The target is a small protein of the DUF1033 family, and the sequence used here may be just one domain of it. Its site combines aromatic side chains with many acidic ones, spread over loops, strands and helices. The binder was a helical minibinder of 84 residues.

Target sequence: MYEVITIRTEYEGWWLFDDLWDYVTELNRFSTLEETEIYYNEQLNKLRKKFKNELVGKYNIHAFYNNCELIYCEDCDDDIQIFHSLIVFKDKQVITMEL

Starting binder: DEQERRYINEILRLLRRILSSERVDVAKGYEELSRVFKRVSKRSATGLFKYLYKKLVRDSRGSSDEEVIKLFRYLKRSLEKALQ

Predicted starting complex, target first:
């Protein structure tokens, strides 16, 4: 079973910290890789229209952000950038999607 | 990134040293970790270190030594995962 998630986090999604599932904003499940790839590419296009900035990191995971979407971190005495990351799992294991 | 990997390894080396002691000196460990995390979080291009520093400071407040040791283990695991 394939899961395509979008997470909204104070870190780039490719770090895959244990708490990432707490920050899921969108989730869809598919039984086949073909369906998953179609949805994944649609989501990439959607996020590229919504966000000005895009980074790619480990596992070919894409993280999107707008410069103005920040959270003040009092402990850091600085702002933290909010990222929206698109991640794909097969049977709860991260997989690398190729374009 | 090679520089980000160096930062991660620097903090991991410290965490391994702190946690290898038979009797963990929590106060000393926290001070050393805080100093390094704060410095690295201001220099790094990634959100990784600011997020983990925030967790270190926030989750240690009002916590027992045992709870802080568990937090140190969580930070170690998180950074080890980041190297994979």
């Amino acid at each position: 079973m394939y899961e395509v998630i979008t997470i909204r986090t104070e870190y780039e999604g490719w770090w895959l910290f244990d708490d990432l599932w707490d920050y899921v904003t969108e989730l869809n499940r598919f039984s086949t890789l073909e369906e998953t790839e179609i949805y994944y590419n649609e989501q990439l296009n959607k996020l590229r229209k919504k966000f000005k900035n895009e980074l790619v990191g480990k596992y070919n995971i894409h993280a999107f952000y707008n410069n103005c979407e920040l959270i003040y971190c009092e402990d850091c005495d600085d702002d933290i950038q909010i990222f929206h990351s698109l991640i794909v799992f097969k049977d709860k294991q991260v997989i690398t999607m190729e374009l | 990134d090679e520089q980000e990997r160096r930062y991660i390894n620097e903090i991991l080396r410290l965490l391994r040293r702190i946690l290898s002691s038979e009797r963990v000196d929590v106060a000393k460990g926290y001070e050393e970790l805080s100093r390094v995390f704060k410095r690295v979080s201001k220099r790094s291009a990634t959100g990784l270190f600011k997020y983990l520093y925030k967790k270190l400071v926030r989750d240690s407040r009002g916590s027992s030594d045992e709870e802080v040791i568990k937090l140190f283990r969580y930070l170690k695991r998180s950074l080890e995962k980041a190297l994979q």

All the complexes described here were modelled, so both structures and binding outcomes are predictions rather than measurements. Each variant was built on the working design, the best one up to that point, and compared with it.

## Variant 1: positions 42, 51 and 83

The binder's substitutions were lysine 42 to alanine, tyrosine 51 to methionine and leucine 83 to methionine. Tyr51, in the third helix, had packed against the target's Tyr11 and Phe17 and hydrogen-bonded to Asp19, while the other two only grazed the target. With these changes, binding was predicted to be poorer.

Met51 still lay against both rings and reached the target's Glu10, but the hydrogen bond was gone. That loss may have mattered, though the other substitutions could share the blame.

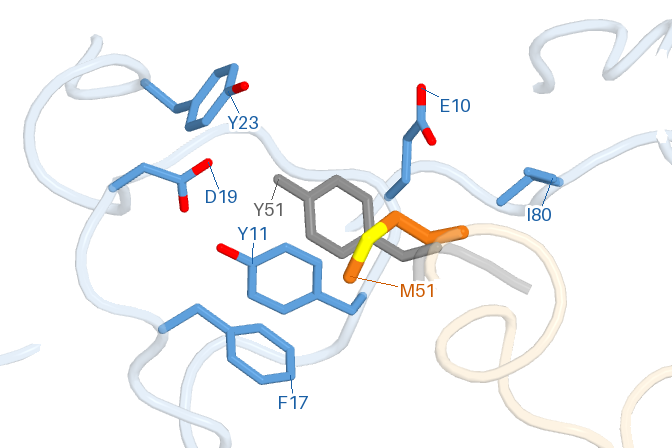
Tyrosine 51 to methionine near the target's Tyr11, Phe17 and Asp19, with the old side chain in gray, the new one in orange and target residues in blue. Each close-up shows one of several predicted models, with close polar atoms joined by dashes; some don't hold up in repeat predictions, and the text doesn't count them.

## Variant 2: positions 48, 50 and 61

Next came leucine 48 to arginine, lysine 50 to histidine and arginine 61 to alanine. Leu48 had rested on the target's Trp15 and Phe17, while Lys50 and Arg61 formed salt bridges to its Asp78 and Asp75. Compared with the working design, this binder showed a large loss of predicted affinity.

No reliable bound arrangement emerged. Removing two salt bridges while placing a charge beside aromatic rings was plausibly too much at once.

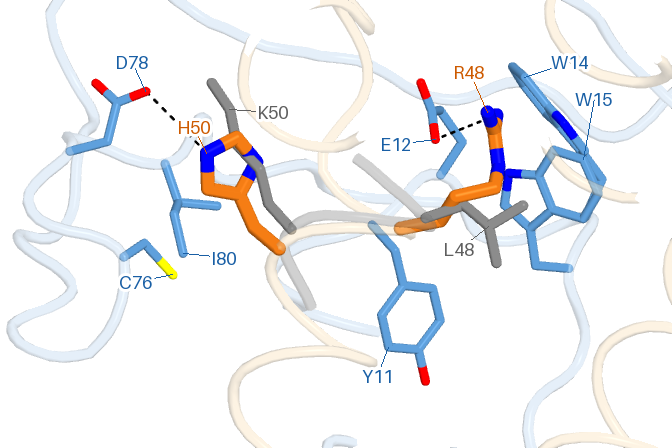
Lysine 50 to histidine and leucine 48 to arginine, with the target's Trp15, Cys76, Asp78 and Ile80.

## Variant 3: positions 47 and 84

This variant changed glycine 47 to lysine and glutamine 84 to aspartate. The old residues had made backbone hydrogen bonds to the target's Glu12 and Lys58, respectively. Under these substitutions, modelled binding was worse.

Lys47 kept its bond and added packing on the target's Glu12 and Phe83, but Asp84 lost its bond, and the binder's Leu48 slipped off Phe17. The larger side chain at 47 may have nudged the helix, although neither substitution was tried alone.

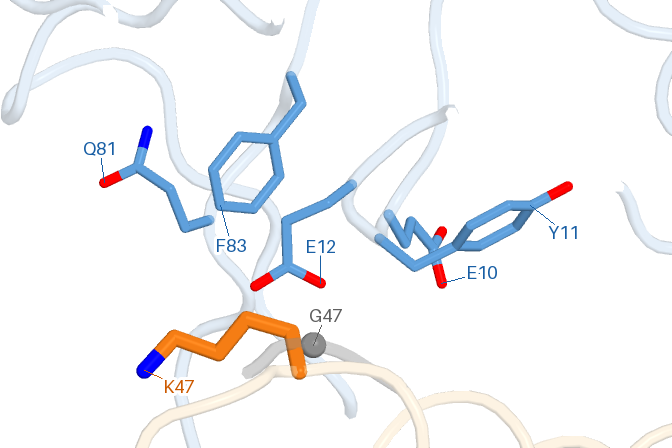
Glycine 47 to lysine, with the target's Tyr11, Glu12 and Phe83.

## Variant 4: positions 51 and 83

Here the substitutions were tyrosine 51 to leucine and leucine 83 to phenylalanine. Tyr51 had contacted the target's Tyr11, Phe17 and Asp19, whereas Leu83 only brushed its Lys58. The pair severely compromised predicted affinity.

The model could not place the binder with confidence. Leucine has neither tyrosine's ring nor its hydroxyl, which made position 51 the likelier culprit.

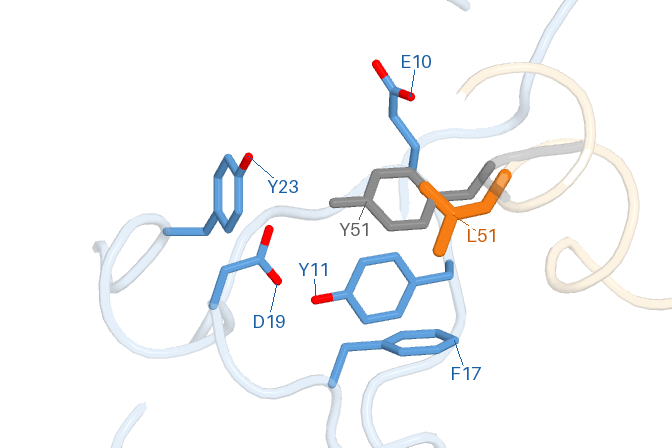
Tyrosine 51 to leucine, with the target's Tyr11, Phe17, Asp19 and Tyr23.

## Variant 5: position 74

A single substitution in the fourth helix took tyrosine 74 to phenylalanine. The tyrosine had made only glancing contact with the target's Phe17 and Asp19. This variant was predicted to bind more strongly and became the working design.

Phe74 packed against the target's Asp18 and Asp19. The binder's Tyr51 also gained packing on Glu10 and Tyr23 and a hydrogen bond to Tyr23, although Thr46, Gly47 and Lys50 each lost a contact. Dropping the hydroxyl perhaps let the helices settle closer to this patch.

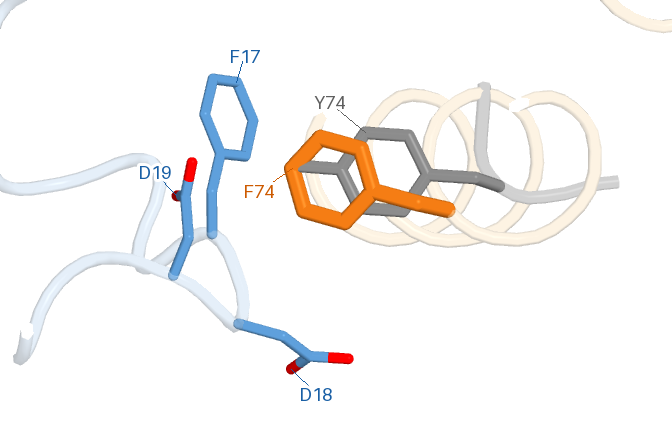
Tyrosine 74 to phenylalanine, with the target's Phe17, Asp18 and Asp19.

## Variant 6: position 48

The next substitution was leucine 48 to glutamine, at a residue that now packed only on the target's Trp15. In the modelled complex, it was an affinity-neutral change, and it was not kept.

Gln48 touched both Trp15 and Phe17. Its methylene groups and flat amide can lie against rings, which probably let it stand in for leucine.

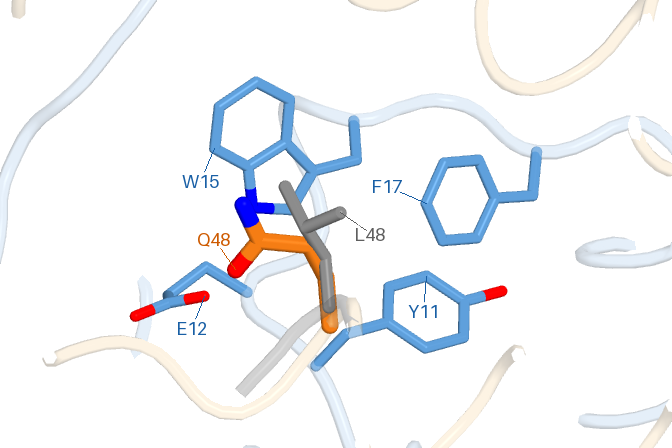
Leucine 48 to glutamine, with the target's Trp15 and Phe17.

## Variant 7: position 51

This time tyrosine 51 to leucine was made alone. The tyrosine had packed on the target's Glu10, Tyr11, Phe17 and Tyr23 and hydrogen-bonded to Asp19 and Tyr23. With leucine there, binding was expected to be far poorer.

Leu51 held on to Tyr11 and Phe17 only, and the binder's Lys55 lost its salt bridge to Asp19. As methionine had also suggested, hydrophobic packing seemed insufficient here without tyrosine's ring and hydroxyl.

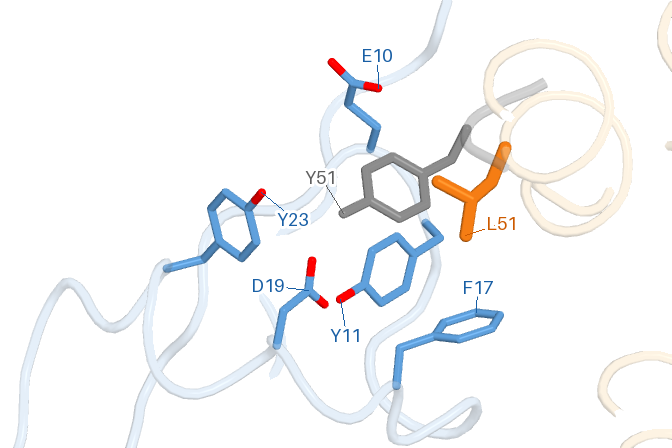
Tyrosine 51 to leucine, with the target's Glu10, Tyr11, Phe17, Asp19 and Tyr23.

## Variant 8: position 35

In the second helix, the substitution was arginine 35 to lysine, at a position with no lasting target contact. Against the working design, predicted affinity was essentially unchanged.

The lysine also stayed clear of the target, so this charge-preserving swap presumably had little to disturb. It was not carried forward.

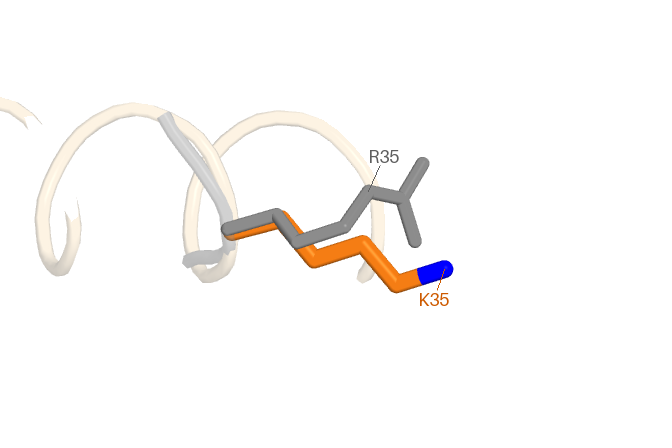
Arginine 35 to lysine, with no target residue close enough to be drawn.

## Variant 9: positions 41 and 58

This variant combined serine 41 to alanine with arginine 58 to glutamate. Ser41 had no steady contact, while the binder's Arg58 formed a salt bridge with the target's Asp75. Under these substitutions, computed binding was about the same, and the working design stayed.

Ala41 made no steady contact either, and Glu58 put a negative charge near Asp75. The contacts did not explain this tolerance, though the salt bridge may simply have contributed little.

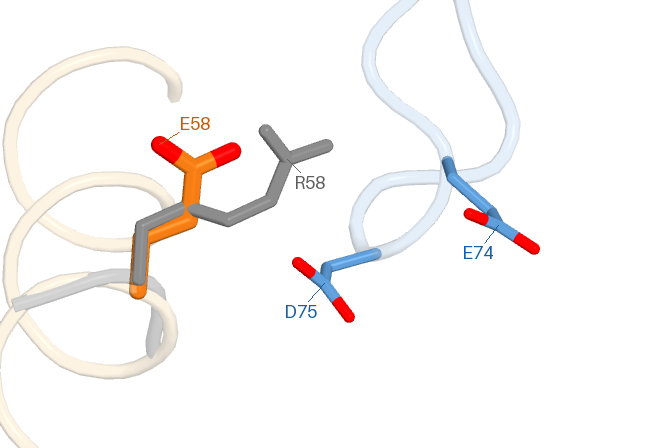
Arginine 58 to glutamate, with the target's Glu74 and Asp75.

## Variant 10: position 50

Next was lysine 50 to glutamate. The lysine had packed on the target's Cys76, Asp78 and Ile80 and formed a salt bridge with Asp78. The substitution sharply reduced predicted affinity.

Glu50 lost that packing and faced Asp78 with a like charge, while the binder's Tyr51 let go of Tyr23. Trading attraction for repulsion probably unsettled the neighbouring contacts as well.

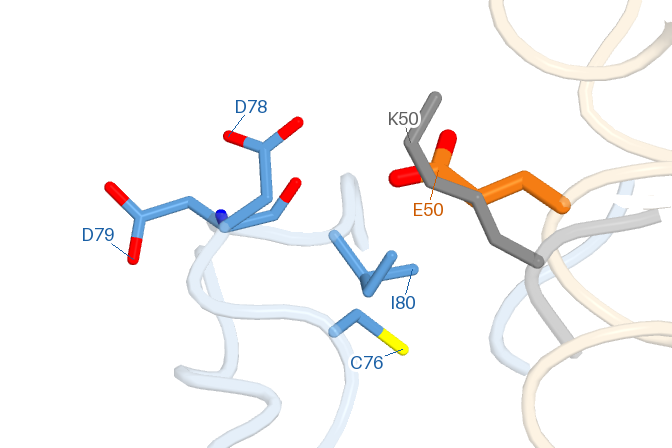
Lysine 50 to glutamate, with the target's Cys76, Asp78, Asp79 and Ile80.

## Variant 11: positions 58 and 77

The binder's substitutions here were arginine 58 to leucine and arginine 77 to lysine. These arginines had formed salt bridges with the target's Asp75 and Asp18, respectively, and Arg77 also packed on Asp18. The variant was predicted to bind less strongly than the working design.

Leu58 merely packed on Asp75, and Lys77 kept its salt bridge without the packing. The binder's Lys50 and Tyr51 also lost contacts. Since position 58 had tolerated glutamate, suspicion fell on losing the broad guanidinium group at 77, though this was not isolated.

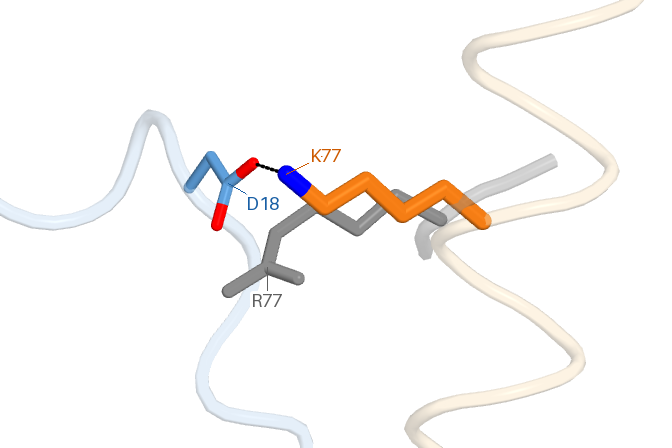
Arginine 77 to lysine, with the target's Asp18.

## Variant 12: positions 8, 48 and 78

This variant carried isoleucine 8 to alanine, leucine 48 to glutamine and serine 78 to glycine. Ile8 had no steady contact, Leu48 packed on the target's Trp15, and the binder's Ser78 packed on Phe17. Together they were predicted to enhance affinity, and all three entered the working design.

Gln48 again reached both rings, Gly78 only skimmed Phe17, and Ala8 stayed out of the interface. The binder's Thr46, Gly47 and Lys81 gained contacts with the target's Trp15, Glu12 and Leu16, respectively. Glutamine alone had been neutral, so the smaller side chains may have allowed a snugger fit, but no single substitution could be credited.

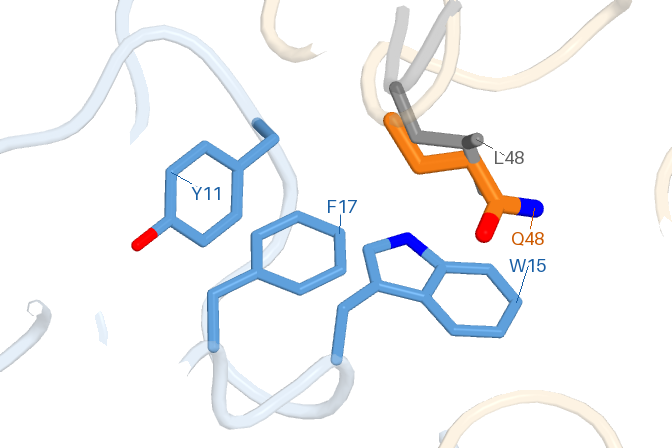
Leucine 48 to glutamine, with the target's Tyr11, Trp15 and Phe17.

## Variant 13: positions 46 and 48

Then came threonine 46 to serine and glutamine 48 to methionine. Both old residues had packed on the target's Trp15, and Gln48 on Phe17 too. With these changes, binding was expected to be comparable, and neither was kept.

Met48 covered the same rings, while Ser46 made only faint contact. Position 48 appeared to accept several uncharged side chains of similar size.

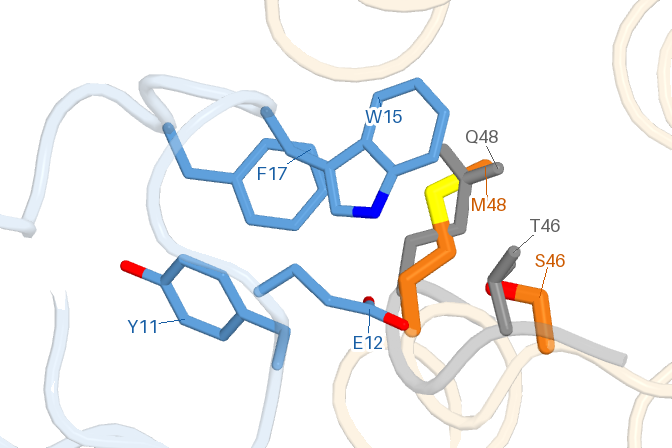
Glutamine 48 to methionine and threonine 46 to serine, with the target's Glu12, Trp15 and Phe17.

## Variant 14: positions 54 and 77

This variant paired lysine 54 to tyrosine with arginine 77 to lysine. Lys54 had formed a salt bridge with the target's Glu10 and packed on Cys73, while Arg77 engaged Asp18. Relative to the working design, the binder showed a large drop in computed affinity.

Tyr54 packed on the target's Cys73 and Ile80 but lost the salt bridge, whereas Lys77 preserved arginine's contacts. That pointed to the missing charge at 54, although Lys77 had now appeared in two variants predicted to be weaker.

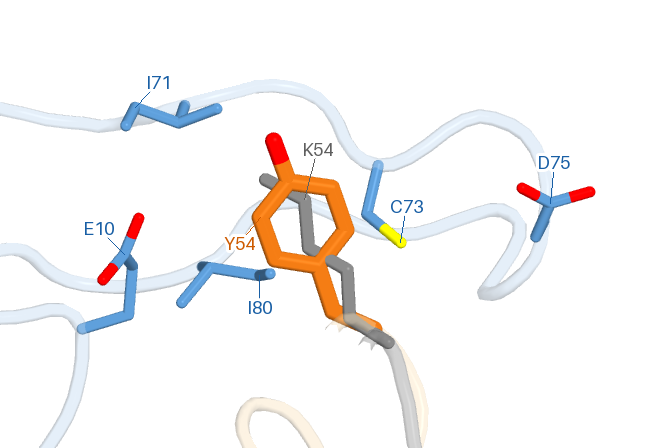
Lysine 54 to tyrosine, with the target's Glu10, Cys73 and Ile80.

## Variant 15: position 50

The substitution here was lysine 50 to tyrosine, replacing the residue that lay across the target's Cys76, Asp78 and Ile80 and paired with Asp78's charge. Under this change, modelled binding was much worse.

Tyr50 packed on the same residues and even hydrogen-bonded to Asp78. Taken with the glutamate result, this suggested that the positive charge itself mattered, and that a neutral hydrogen bond could not replace it.

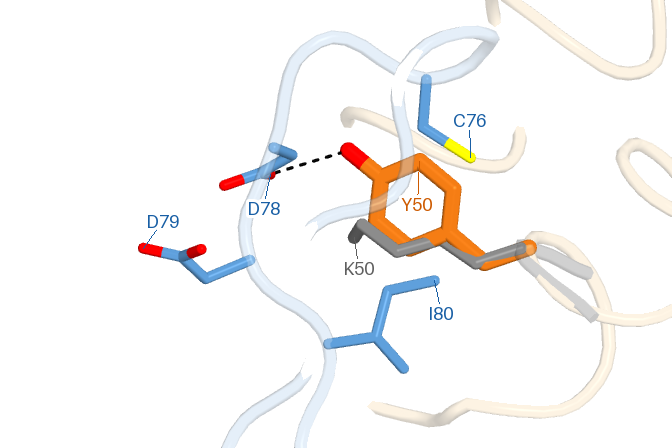
Lysine 50 to tyrosine, with the target's Cys76, Asp78 and Ile80.

## Variant 16: positions 7 and 57

This variant changed tyrosine 7 to tryptophan and valine 57 to methionine. Tyr7, in the first helix, had no steady target contact, and Val57 packed on the target's Asp75. The pair boosted predicted affinity, and both were kept.

Trp7 remained off the interface and Met57 still packed on Asp75, so the contacts did not explain the gain. Methionine favors helices more than valine does, which may have helped, but either substitution could have been responsible.

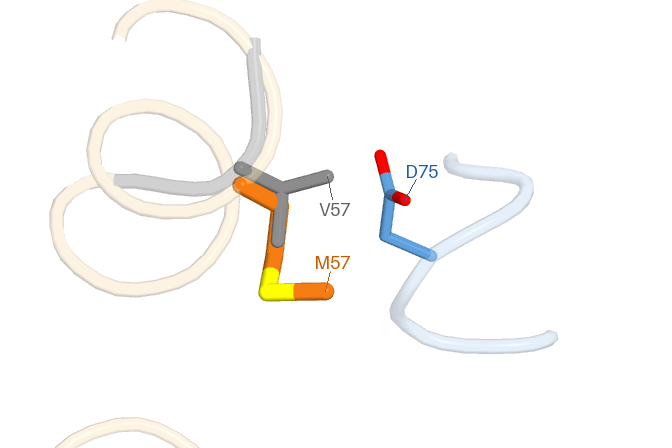
Valine 57 to methionine, with the target's Asp75.

## What this target wants

Variant 16 was the best design overall, with a confidently modelled interface and far better predicted binding than the start. It carried Trp7, Ala8, Gln48, Met57, Phe74 and Gly78.

Final binder: DEQERRWANEILRLLRRILSSERVDVAKGYEELSRVFKRVSKRSATGQFKYLYKKLMRDSRGSSDEEVIKLFRFLKRGLEKALQ

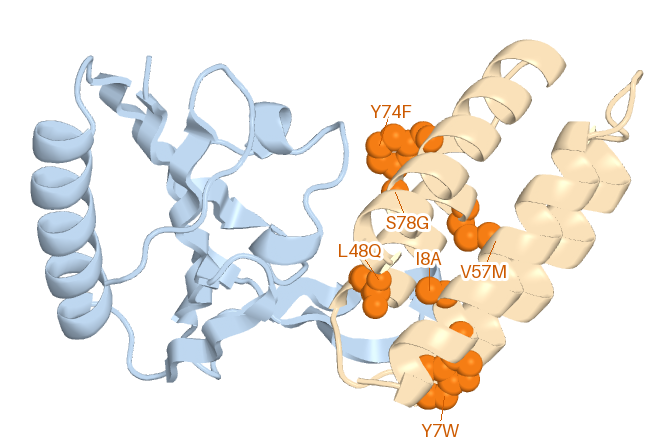
The final complex, with the target in pale blue, the binder in pale orange and the side chains that differ from the start as orange spheres.

The binder's third and fourth helices carried most of the interface. The predictions favor tyrosine at binder position 51, packing among the target's Tyr11, Phe17 and Tyr23 and hydrogen-bonding to Asp19 and Tyr23. They favor a positive charge at 50, facing the target's Asp78, and probably at 54, facing Glu10. Beside the target's Asp18, they prefer phenylalanine to tyrosine at 74 and, less certainly, arginine to lysine at 77.

Binder position 48 accepted leucine, glutamine or methionine against the target's Trp15, position 58 tolerated a charge reversal, and Gly78 and Met57 were favored only in combinations. Above all, the predictions argue against an aliphatic residue at 51 and against giving up the lysines' charge at 50 or 54, even for a larger side chain that packs well.